Designing a minibinder against glycine cleavage system H protein

The target is glycine cleavage system H protein from Crossiella: MAVKDLYQELADVPDKFDYTADHAWIEFGEDTVKLGLTAPASRCLGTVRYLSLPPRGARLEAGERCGLIASIRLCSDLFAPVSGEVVEVNTEVLDDPSLLLCSNDSDVSWLVKVRLTAWPEHVLTPEEYRECVGSAFPSHAKD

The starting minibinder is: GPSLKRKGNRFIATFTDKDGWPKAFVHDKNDSPEEFQEFVQNFVAALLEAKGLEPPKKFTKEEAKEVLREALKEDPELLEELLEELEAQ

Computed backbone of the complex, before any changes:
């Protein structure tokens, strides 16, 4: 791996988060977790045209659909990274979805905050997610 | 209810659907006329749904303008900007 490629991986997948295979980052707080979209996923989307998030009070079940995001390039379900109750929705992102381009800035680009009802089980370390990213965004998947 | 705001070269419509889910639609000035028409259709449909009405499958431009004028009557500058772009199609 070239040094440039290593810098891109670290910039794309910072060590401060845990991750899911569905391209969410998780930042654990005291009582809640923040959830957001990873930089690789946000880059793949590009300019967001549509965003649907779960409302405050919604119950999330890990692995189930909890929203939708679309650009001119693709449309993707959002999958719940954790089980819990949504306690806050980031209205700044709803008011300006371009903030998702700041995907690794968890103070800006978070989507929802969730109070956990169960300890999350299918969480990836940053290293595991870096391995996953190659398969999720293959440079050779298209001819 | 549904709202519209402008940020730079974008219109951003936000609303909550009938199941309570907050949503955002975005129009960028570089979108195609078809993408802008889709944006307007989605926003107008959201406005009608918020009033408890079932939106028609398709709107004429004049039907959309009527809904938009009522919804944005308190923000005439934003209304004018949206209508100018709609007429430019």
């Amino acid at each position: 791996m070239a040094v440039k490629d290593l810098y891109q991986e670290l910039a794309d997948v910072p060590d401060k988060f845990d991750y899911t295979a569905d391209h969410a980052w998780i930042e654990f707080g005291e009582d809640t977790v923040k959830l957001g979209l990873t930089a690789p996923a946000s880059r793949c989307l590009g300019t967001v045209r549509y965003l649907s998030l779960p409302p405050r009070g919604a119950r999330l079940e890990a692995g189930e659909r909890c929203g939708l995001i679309a650009s001119i390039r693709l449309c993707s379900d959002l999958f719940a990274p954790v089980s819990g109750e949504v306690v806050e929705v980031n209205t700044e992102v709803l008011d300006d979805p371009s903030l998702l381009l700041c995907s690794n800035d968890s103070d800006v680009s978070w989507l929802v905050k969730v109070r956990l009802t169960a300890w999350p089980e299918h969480v990836l370390t940053p290293e595991e997610y870096r391995e996953c990213v190659g398969s999720a965004f293959p440079s050779h998947a298209k001819d | 209810g549904p709202s519209l705001k402008r940020k730079g070269n974008r219109f951003i419509a936000t609303f909550t659907d009938k199941d309570g889910w907050p949503k955002a639609f975005v129009h960028d000035k570089n979108d195609s006329p078809e993408e802008f028409q889709e944006f307007v259709q989605n926003f107008v449909a959201a406005l009608l749904e918020a009033k408890g009405l079932e939106p028609p499958k398709k709107f004429t431009k004049e039907e959309a303008k009527e809904v938009l004028r009522e919804a944005l009557k308190e923000d005439p500058e934003l209304l004018e900007e949206l209508l100018e772009e709609l007429e430019a199609q």

All structures and binding effects here are computed predictions, and none is an experimental finding.

The first mutant carries p.Ile12Leu and p.Trp21Tyr. In the binder, Ile12 on strand 2 rests against target Asp95, Asp96 and Pro97, while Trp21 on strand 3 covers target Leu53, Pro54, Pro55 and Cys66. The pair is predicted to weaken binding greatly. Leu12 keeps only Asp95, Tyr21 misses Cys66, and binder Lys7 loses target Asp96, suggesting a poorer fit at both sites. The starting design remains the baseline, which changes only when a mutant outranks it.

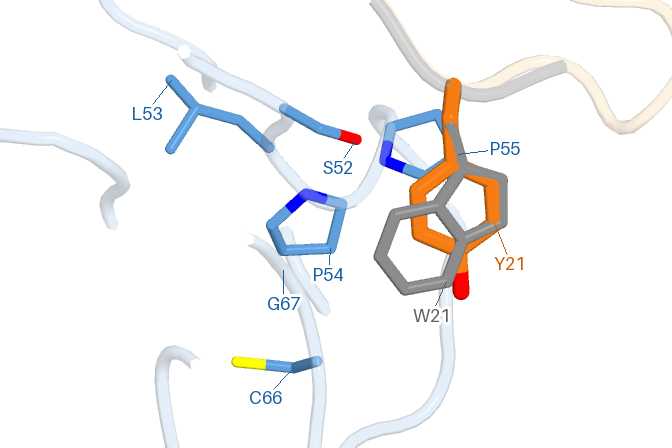
Binder p.Trp21Tyr near target Leu53, Pro54, Pro55 and Cys66, with the old side chain gray, the new one orange and target residues blue. Only one of the repeated predictions is pictured each time, with dashes for its possible hydrogen bonds; only those that persist from model to model count as bonds in the text.

Next come p.Lys23His, p.Ala24Asn and p.Phe25Asp, all on strand 3. Lys23 hydrogen-bonds to target Tyr50 and Ser52, Ala24 pairs its backbone with target Leu51 and touches Leu94, and Phe25 lies against target Tyr50. This mutant ranks far lower. The model cannot place it reliably, perhaps because asparagine and aspartate favor strands poorly and offer little nonpolar surface.

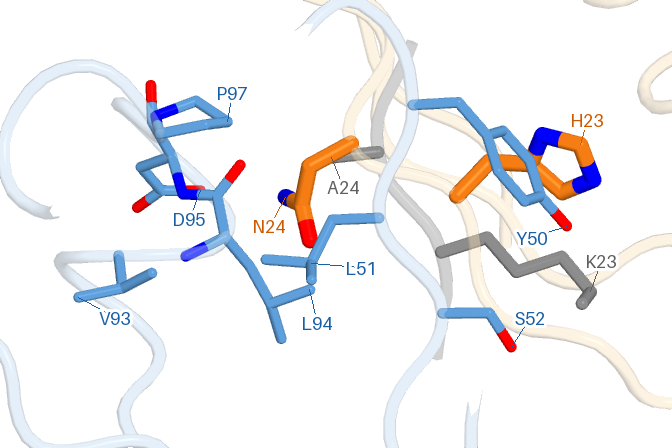
Binder p.Ala24Asn and p.Lys23His, laid onto the baseline pose, near target Tyr50, Leu51, Ser52 and Leu94.

Consider p.Lys5Leu, p.Glu35Lys and p.Glu38Pro. Lys5 on strand 1 forms a salt bridge with target Asp95. In helix 1, Glu35 grazes target Arg49 and Ile72, and Glu38 has no lasting contact. The combination is predicted to be very harmful. Its placement is uncertain; losing a charge pair, putting lysine near arginine and introducing proline into a helix could each contribute.

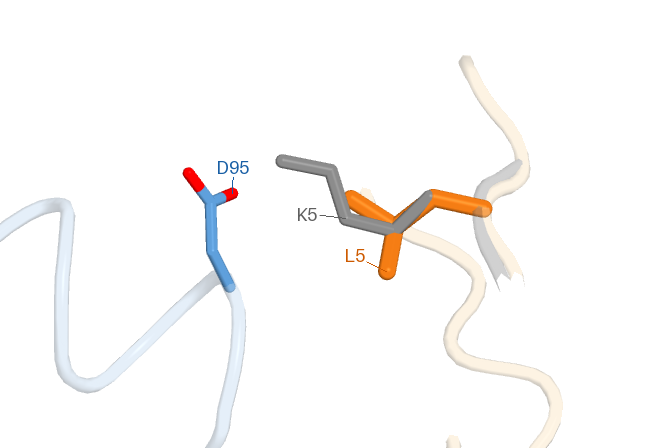
Binder p.Lys5Leu, laid onto the baseline pose, beside target Asp95.

Another mutant combines p.Pro22Glu, p.Phe25Leu and p.Pro56Ala. Pro22 on strand 3 makes a backbone hydrogen bond with target Leu53 and touches Leu53, Pro55 and Leu94. Phe25 meets target Tyr50, while Pro56 sits in a loop without steady contact. The set is predicted to be harmless but no better, so it is not kept. Glu22 retains the backbone bond and touches target Val89 and Leu94, and Leu25 still meets Tyr50. Preserved strand pairing may explain the tolerance, although binder Trp21 loses target Pro55 and Lys23 loses its bond to target Ser52.

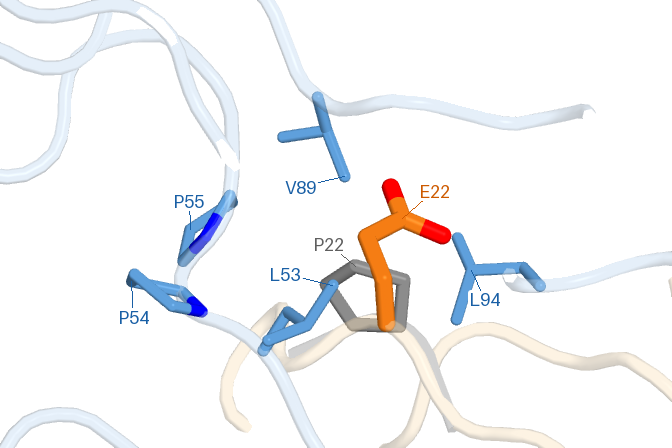
Binder p.Pro22Glu near target Leu53, Val89 and Leu94.

Now take p.Gly20Ile, p.Ala24Leu and p.Glu35Trp. Gly20 on strand 3 brushes target Pro55, Ala24 sits against target Leu94, and Glu35 grazes target Arg49. Predicted binding is severely impaired. No dependable pose emerges, and because all three side chains grow, any crowding cannot be traced to one.

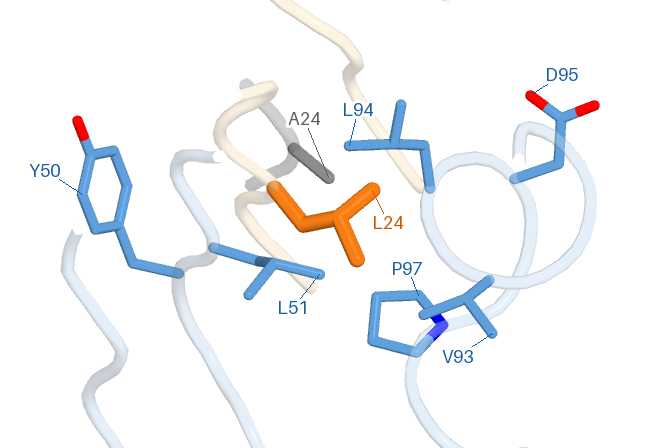
Binder p.Ala24Leu, laid onto the baseline pose, near target Leu51, Leu94 and Pro97.

The mutations p.Lys7Arg, p.Ala24Lys and p.Glu35Lys alter the strand 1 contact with target Asp96, the alanine beside target Leu94 and the glutamate near target Arg49. Together they rank far below the baseline. The binding mode is unresolved. Lys24 might bring charge into a nonpolar patch, and Lys35 might repel Arg49.

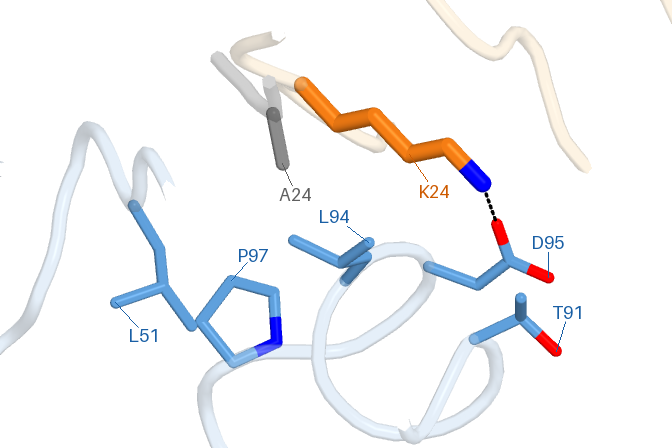
Binder p.Ala24Lys near target Leu51, Leu94 and Pro97.

Pairing p.Lys7Arg with p.Ala24Ser again changes the residues touching target Asp96 and Leu94. The ranking hardly moves, and the baseline stays. Arg7 and Ser24 keep those contacts and add hydrogen bonds to the target backbone at Asp95 and Leu94, respectively. Extra bonds need not help, possibly because they merely replace bonds to water. Arg7 alone probably does not explain the previous result.

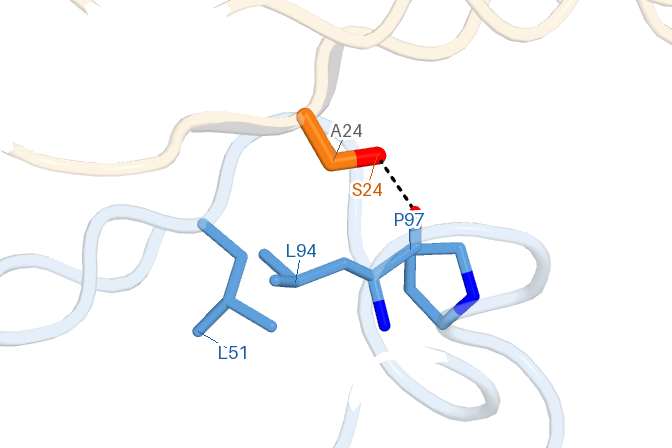
Binder p.Ala24Ser beside target Leu51, Leu94 and Pro97.

The next combination is p.Pro22Ile, p.Ala24Leu and p.Glu35Asp. Pro22 and Ala24 pair with the target strand and both touch its Leu94, while Glu35 lies near target Arg49. Predicted binding is essentially unchanged, and nothing is adopted. Both backbone bonds survive, Leu24 touches target Leu51, Leu94 and Pro97, and Asp35 forms a salt bridge with Arg49. These gains may be offset as binder Ile12 loses target Asp95, Trp21 loses target Pro55, and Lys23 loses its bond to target Tyr50. Leucine can evidently fit at position 24.

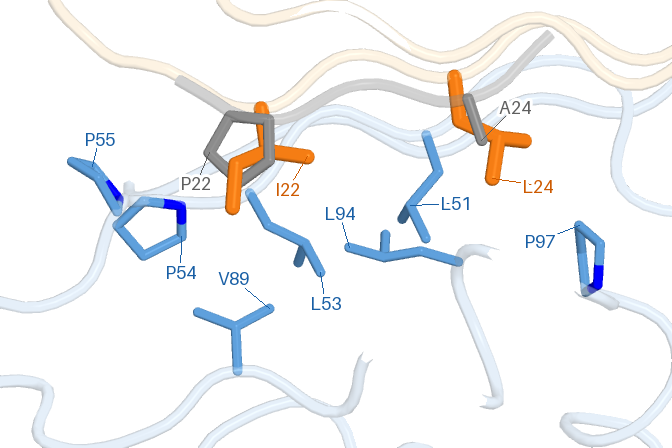
Binder p.Pro22Ile and p.Ala24Leu near target Leu51, Leu53, Leu94 and Pro97.

Here p.Ala24Leu comes with p.Glu35Ser and p.Glu38Trp. Ala24 touches target Leu94, whereas the two helix glutamates make little or no contact. The mutant is predicted to weaken binding sharply. It has no trustworthy pose. Since Leu24 is tolerated in another setting, the helix mutations or the combination may be responsible.

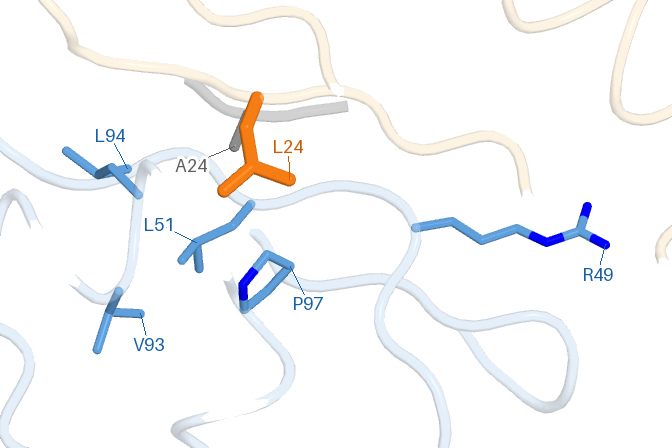
Binder p.Ala24Leu near target Leu51, Leu94 and Pro97.

With p.Ala24Arg and p.Glu35Met, the residues beside target Leu94 and Arg49 change once more. A large drop in rank follows. The model finds no reliable arrangement. Arginine may suit the leucine patch poorly, though the loss of the acid at position 35 could also matter.

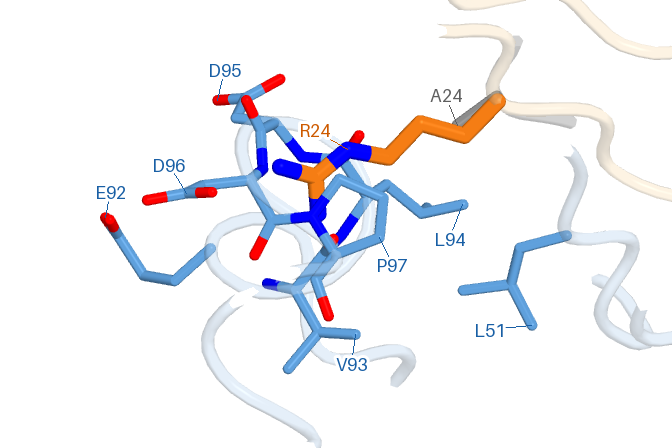
Binder p.Ala24Arg, laid onto the baseline pose, near target Leu51, Leu94 and Pro97.

Now consider p.Lys23Arg and p.Leu48Val. Lys23 lies against target Tyr50 and Ser52 and hydrogen-bonds to both; Leu48 in helix 1 has no steady target contact. The pair is predicted to strengthen binding and becomes the baseline. Arg23 touches both residues but bonds only to Tyr50, and Val48 stays off the interface, so these contacts do not explain the gain.

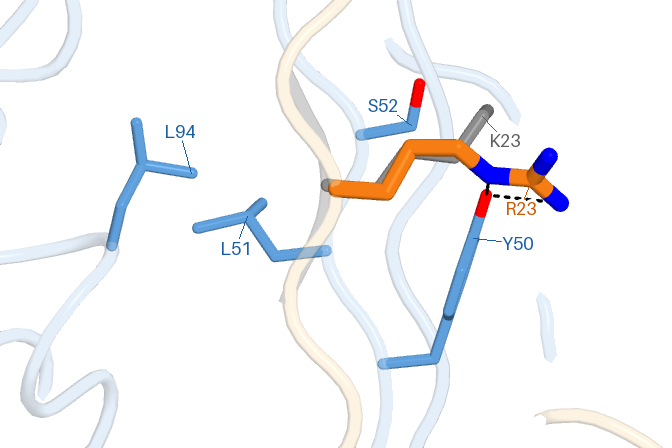
Binder p.Lys23Arg near target Tyr50 and Ser52.

On this baseline, p.Lys7Ile and p.Gly20Leu replace the lysine against target Asp96 and the glycine brushing target Pro55. They are predicted to impair binding heavily. The pose is uncertain. Isoleucine removes a positive charge near an acid, and leucine may not accept a backbone shape that glycine allows.

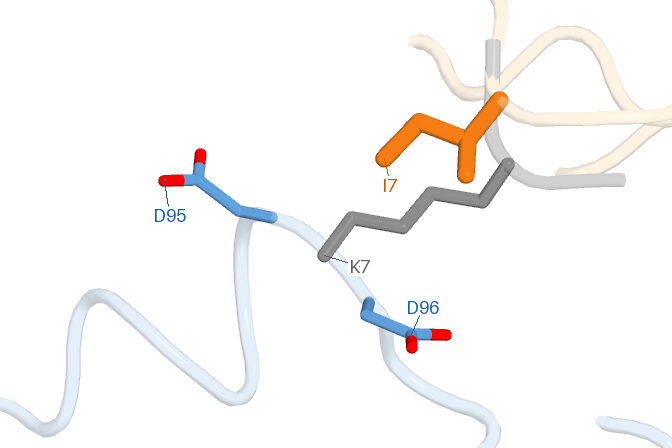
Binder p.Lys7Ile, laid onto the baseline pose, near target Asp95 and Asp96.

The following mutant carries p.Ile12His, p.Arg23Ile and p.Asp28Tyr. Ile12 touches target Asp95 and Pro97, Arg23 meets target Tyr50 and Ser52, and Asp28 on strand 3 has no lasting contact. It ranks much lower. His12 and Tyr28 bond to the target backbone at Asp95 and Val48, respectively, and binder Glu35 gains a salt bridge to target Arg49. However, Ile23 keeps only packing with Tyr50, binder Lys7 loses target Asp96, and binder Arg10 loses a bond to target Ser98. Those losses may outweigh the additions.

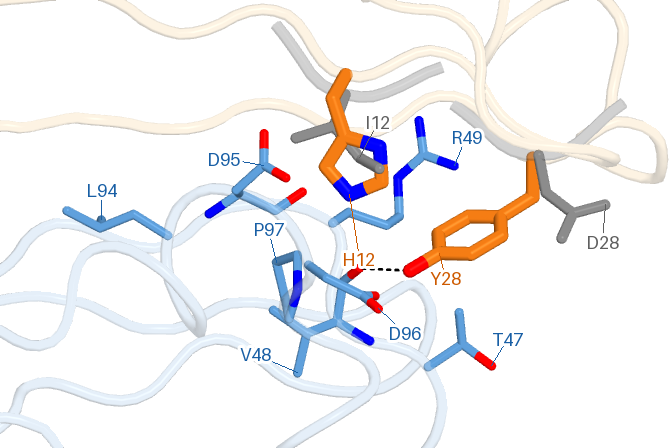
Binder p.Ile12His and p.Asp28Tyr near target Thr47, Val48, Asp95 and Pro97.

Next, p.Lys5Tyr and p.Arg23Leu replace the salt bridge partner of target Asp95 and the hydrogen bond partner of target Tyr50. The predicted effect is very harmful. No convincing pose is found, and either lost polar interaction could be involved.

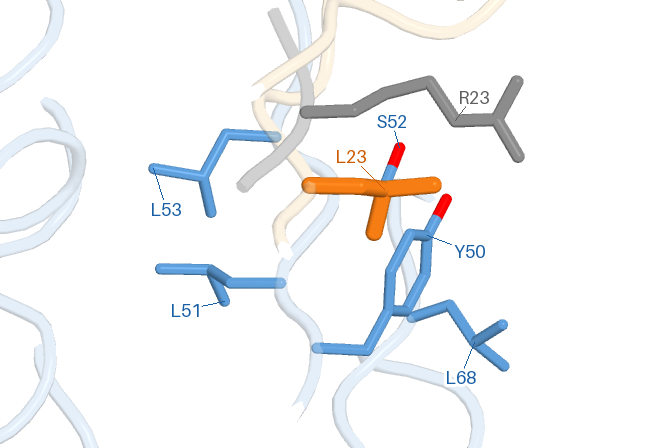
Binder p.Arg23Leu, laid onto the baseline pose, near target Tyr50 and Ser52.

In p.Pro22Asp with p.Glu35Asp, the proline paired with target Leu53 changes alongside the glutamate that now touches target Ile72. This mutant falls far below the baseline. Its placement is unreliable. Asp35 and Glu22 are each tolerated in earlier mutants, so aspartate's poor fit to a strand is a likelier cause than negative charge at position 22.

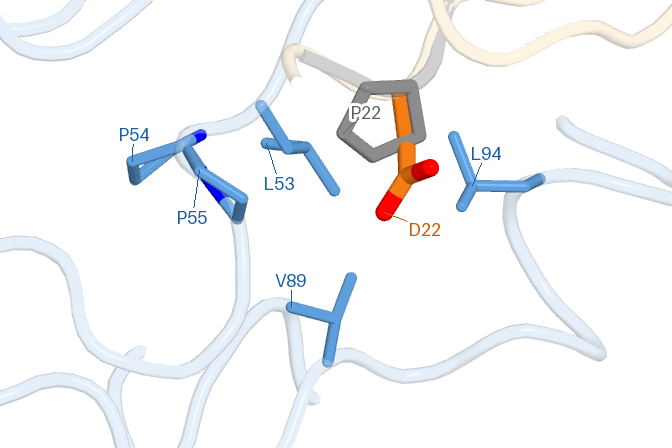
Binder p.Pro22Asp near target Leu53, Pro55 and Leu94.

Combining p.Arg23Leu with p.Glu35Gln changes the residue bonded to target Tyr50 and the one against target Ile72. Binding is predicted to weaken greatly. Leu23 still lies on target Tyr50 and Ser52 but cannot hydrogen-bond through its side chain, while Gln35 only skims target Arg49 and Ile72. Losing either charge may matter, as neither mutation is tested alone.

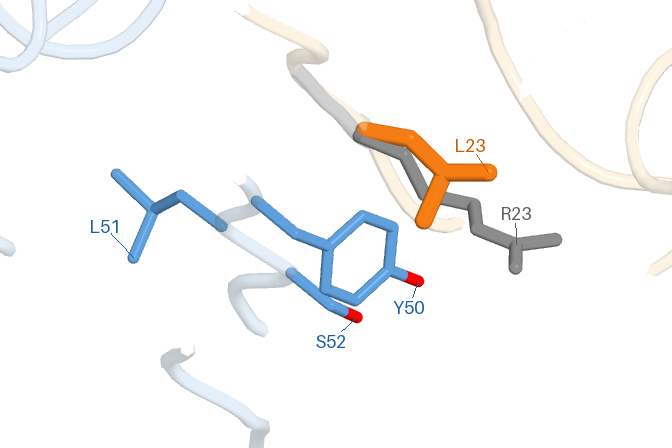
Binder p.Arg23Leu beside target Tyr50 and Ser52.

Tyrosines enter with p.Arg10Tyr, p.Ala24Tyr and p.Glu38Tyr. In this baseline, Arg10 on strand 2 forms a salt bridge with target Asp96 and bonds to Ser98, Ala24 touches target Leu94, and Glu38 pairs with target Lys142. The mutant ranks far lower. The model cannot position it confidently, plausibly because charge pairs vanish and a bulky ring crowds position 24.

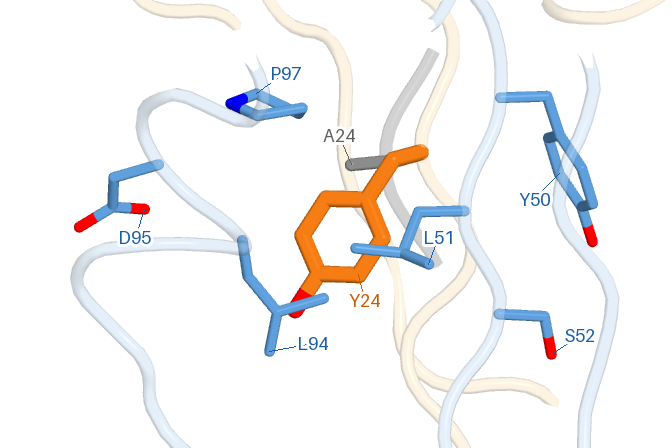
Binder p.Ala24Tyr, laid onto the baseline pose, near target Leu51, Leu94 and Pro97.

Take p.Pro22Ala, p.Arg23Lys and p.Phe36Leu. Pro22 touches target Leu53, Pro55 and Leu94, Arg23 bonds to target Tyr50, and Phe36 in helix 1 makes no steady target contact. The set is predicted to improve binding and becomes the baseline. Ala22 keeps the Leu53 backbone bond and the Leu94 contact, Lys23 rests on Tyr50 and Ser52 without hydrogen bonds, and Leu36 stays off the interface. The contacts do not account for the gain, but neither arginine nor its bond appears essential at position 23.

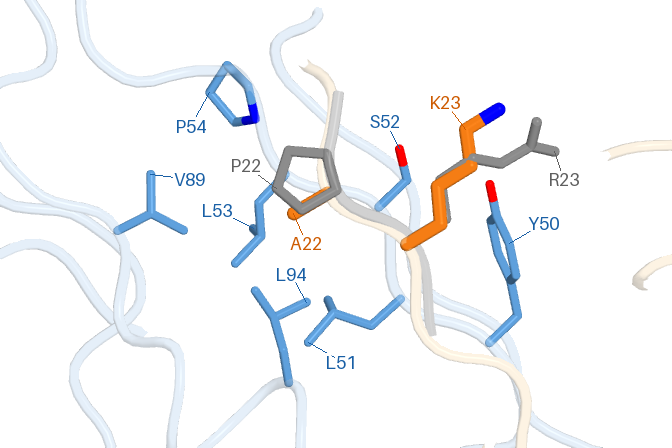
Binder p.Pro22Ala and p.Arg23Lys near target Tyr50, Ser52, Leu53 and Leu94.

The mutations p.Phe15Leu, on strand 2, and p.Glu74Asp, in a loop, affect residues with no steady target contact. The pair is predicted to be helpful and is carried forward. Neither new residue engages the target, so any benefit is presumably indirect, perhaps through the binder's own fold.

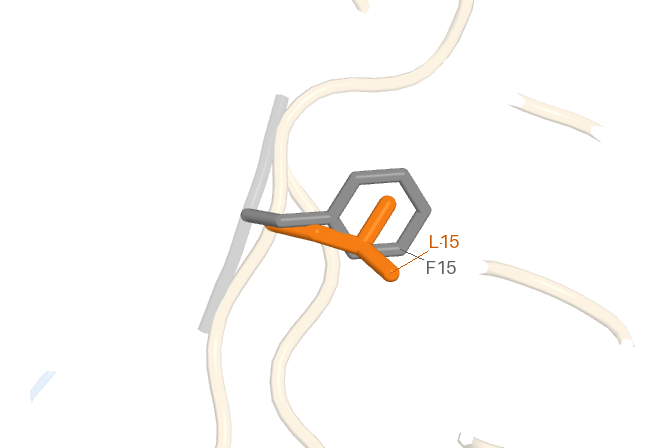
Binder p.Phe15Leu, with no target residue close enough to be drawn.

This mutant is the best overall and ranks far above the start, with a confidently predicted interface. It carries p.Phe15Leu, p.Pro22Ala, p.Phe36Leu, p.Leu48Val and p.Glu74Asp, with lysine restored at position 23.

Its sequence is: GPSLKRKGNRFIATLTDKDGWAKAFVHDKNDSPEELQEFVQNFVAALVEAKGLEPPKKFTKEEAKEVLREALKDDPELLEELLEELEAQ

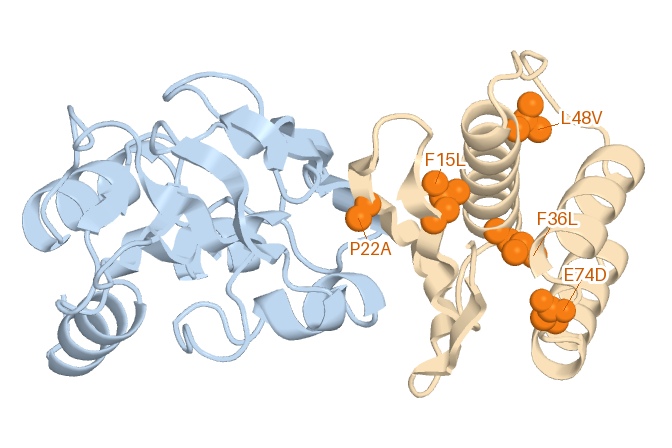
The final complex, with the target pale blue, the binder pale orange and side chains that differ from the start as orange spheres.

The predictions favor a binder that pairs a strand with the target's, joining the backbones of binder positions 22, 24 and 26 to target Leu53, Leu51 and Arg49. Along that strand they favor tryptophan at 21 over target Leu53 to Pro55 and Cys66, alanine at 22 and 24 against target Leu94, and lysine or arginine at 23 with a nonpolar residue at 25 over target Tyr50. Binder Ile12 and Val26 supply nonpolar contact with target Pro97. Around this core, binder Lys5, Lys7 and Arg10 complement target Asp95 and Asp96, while binder Asp31 pairs with target Arg49.

The predictions disfavor mutants that remove those positive charges, enlarge Gly20, place aspartate at 22 or 25, put charged or aromatic side chains at 24, or lose the acid at 35, although all such mutations are tested in combination. Every predicted gain preserves the strand pairing and includes a modestly smaller side chain away from the interface.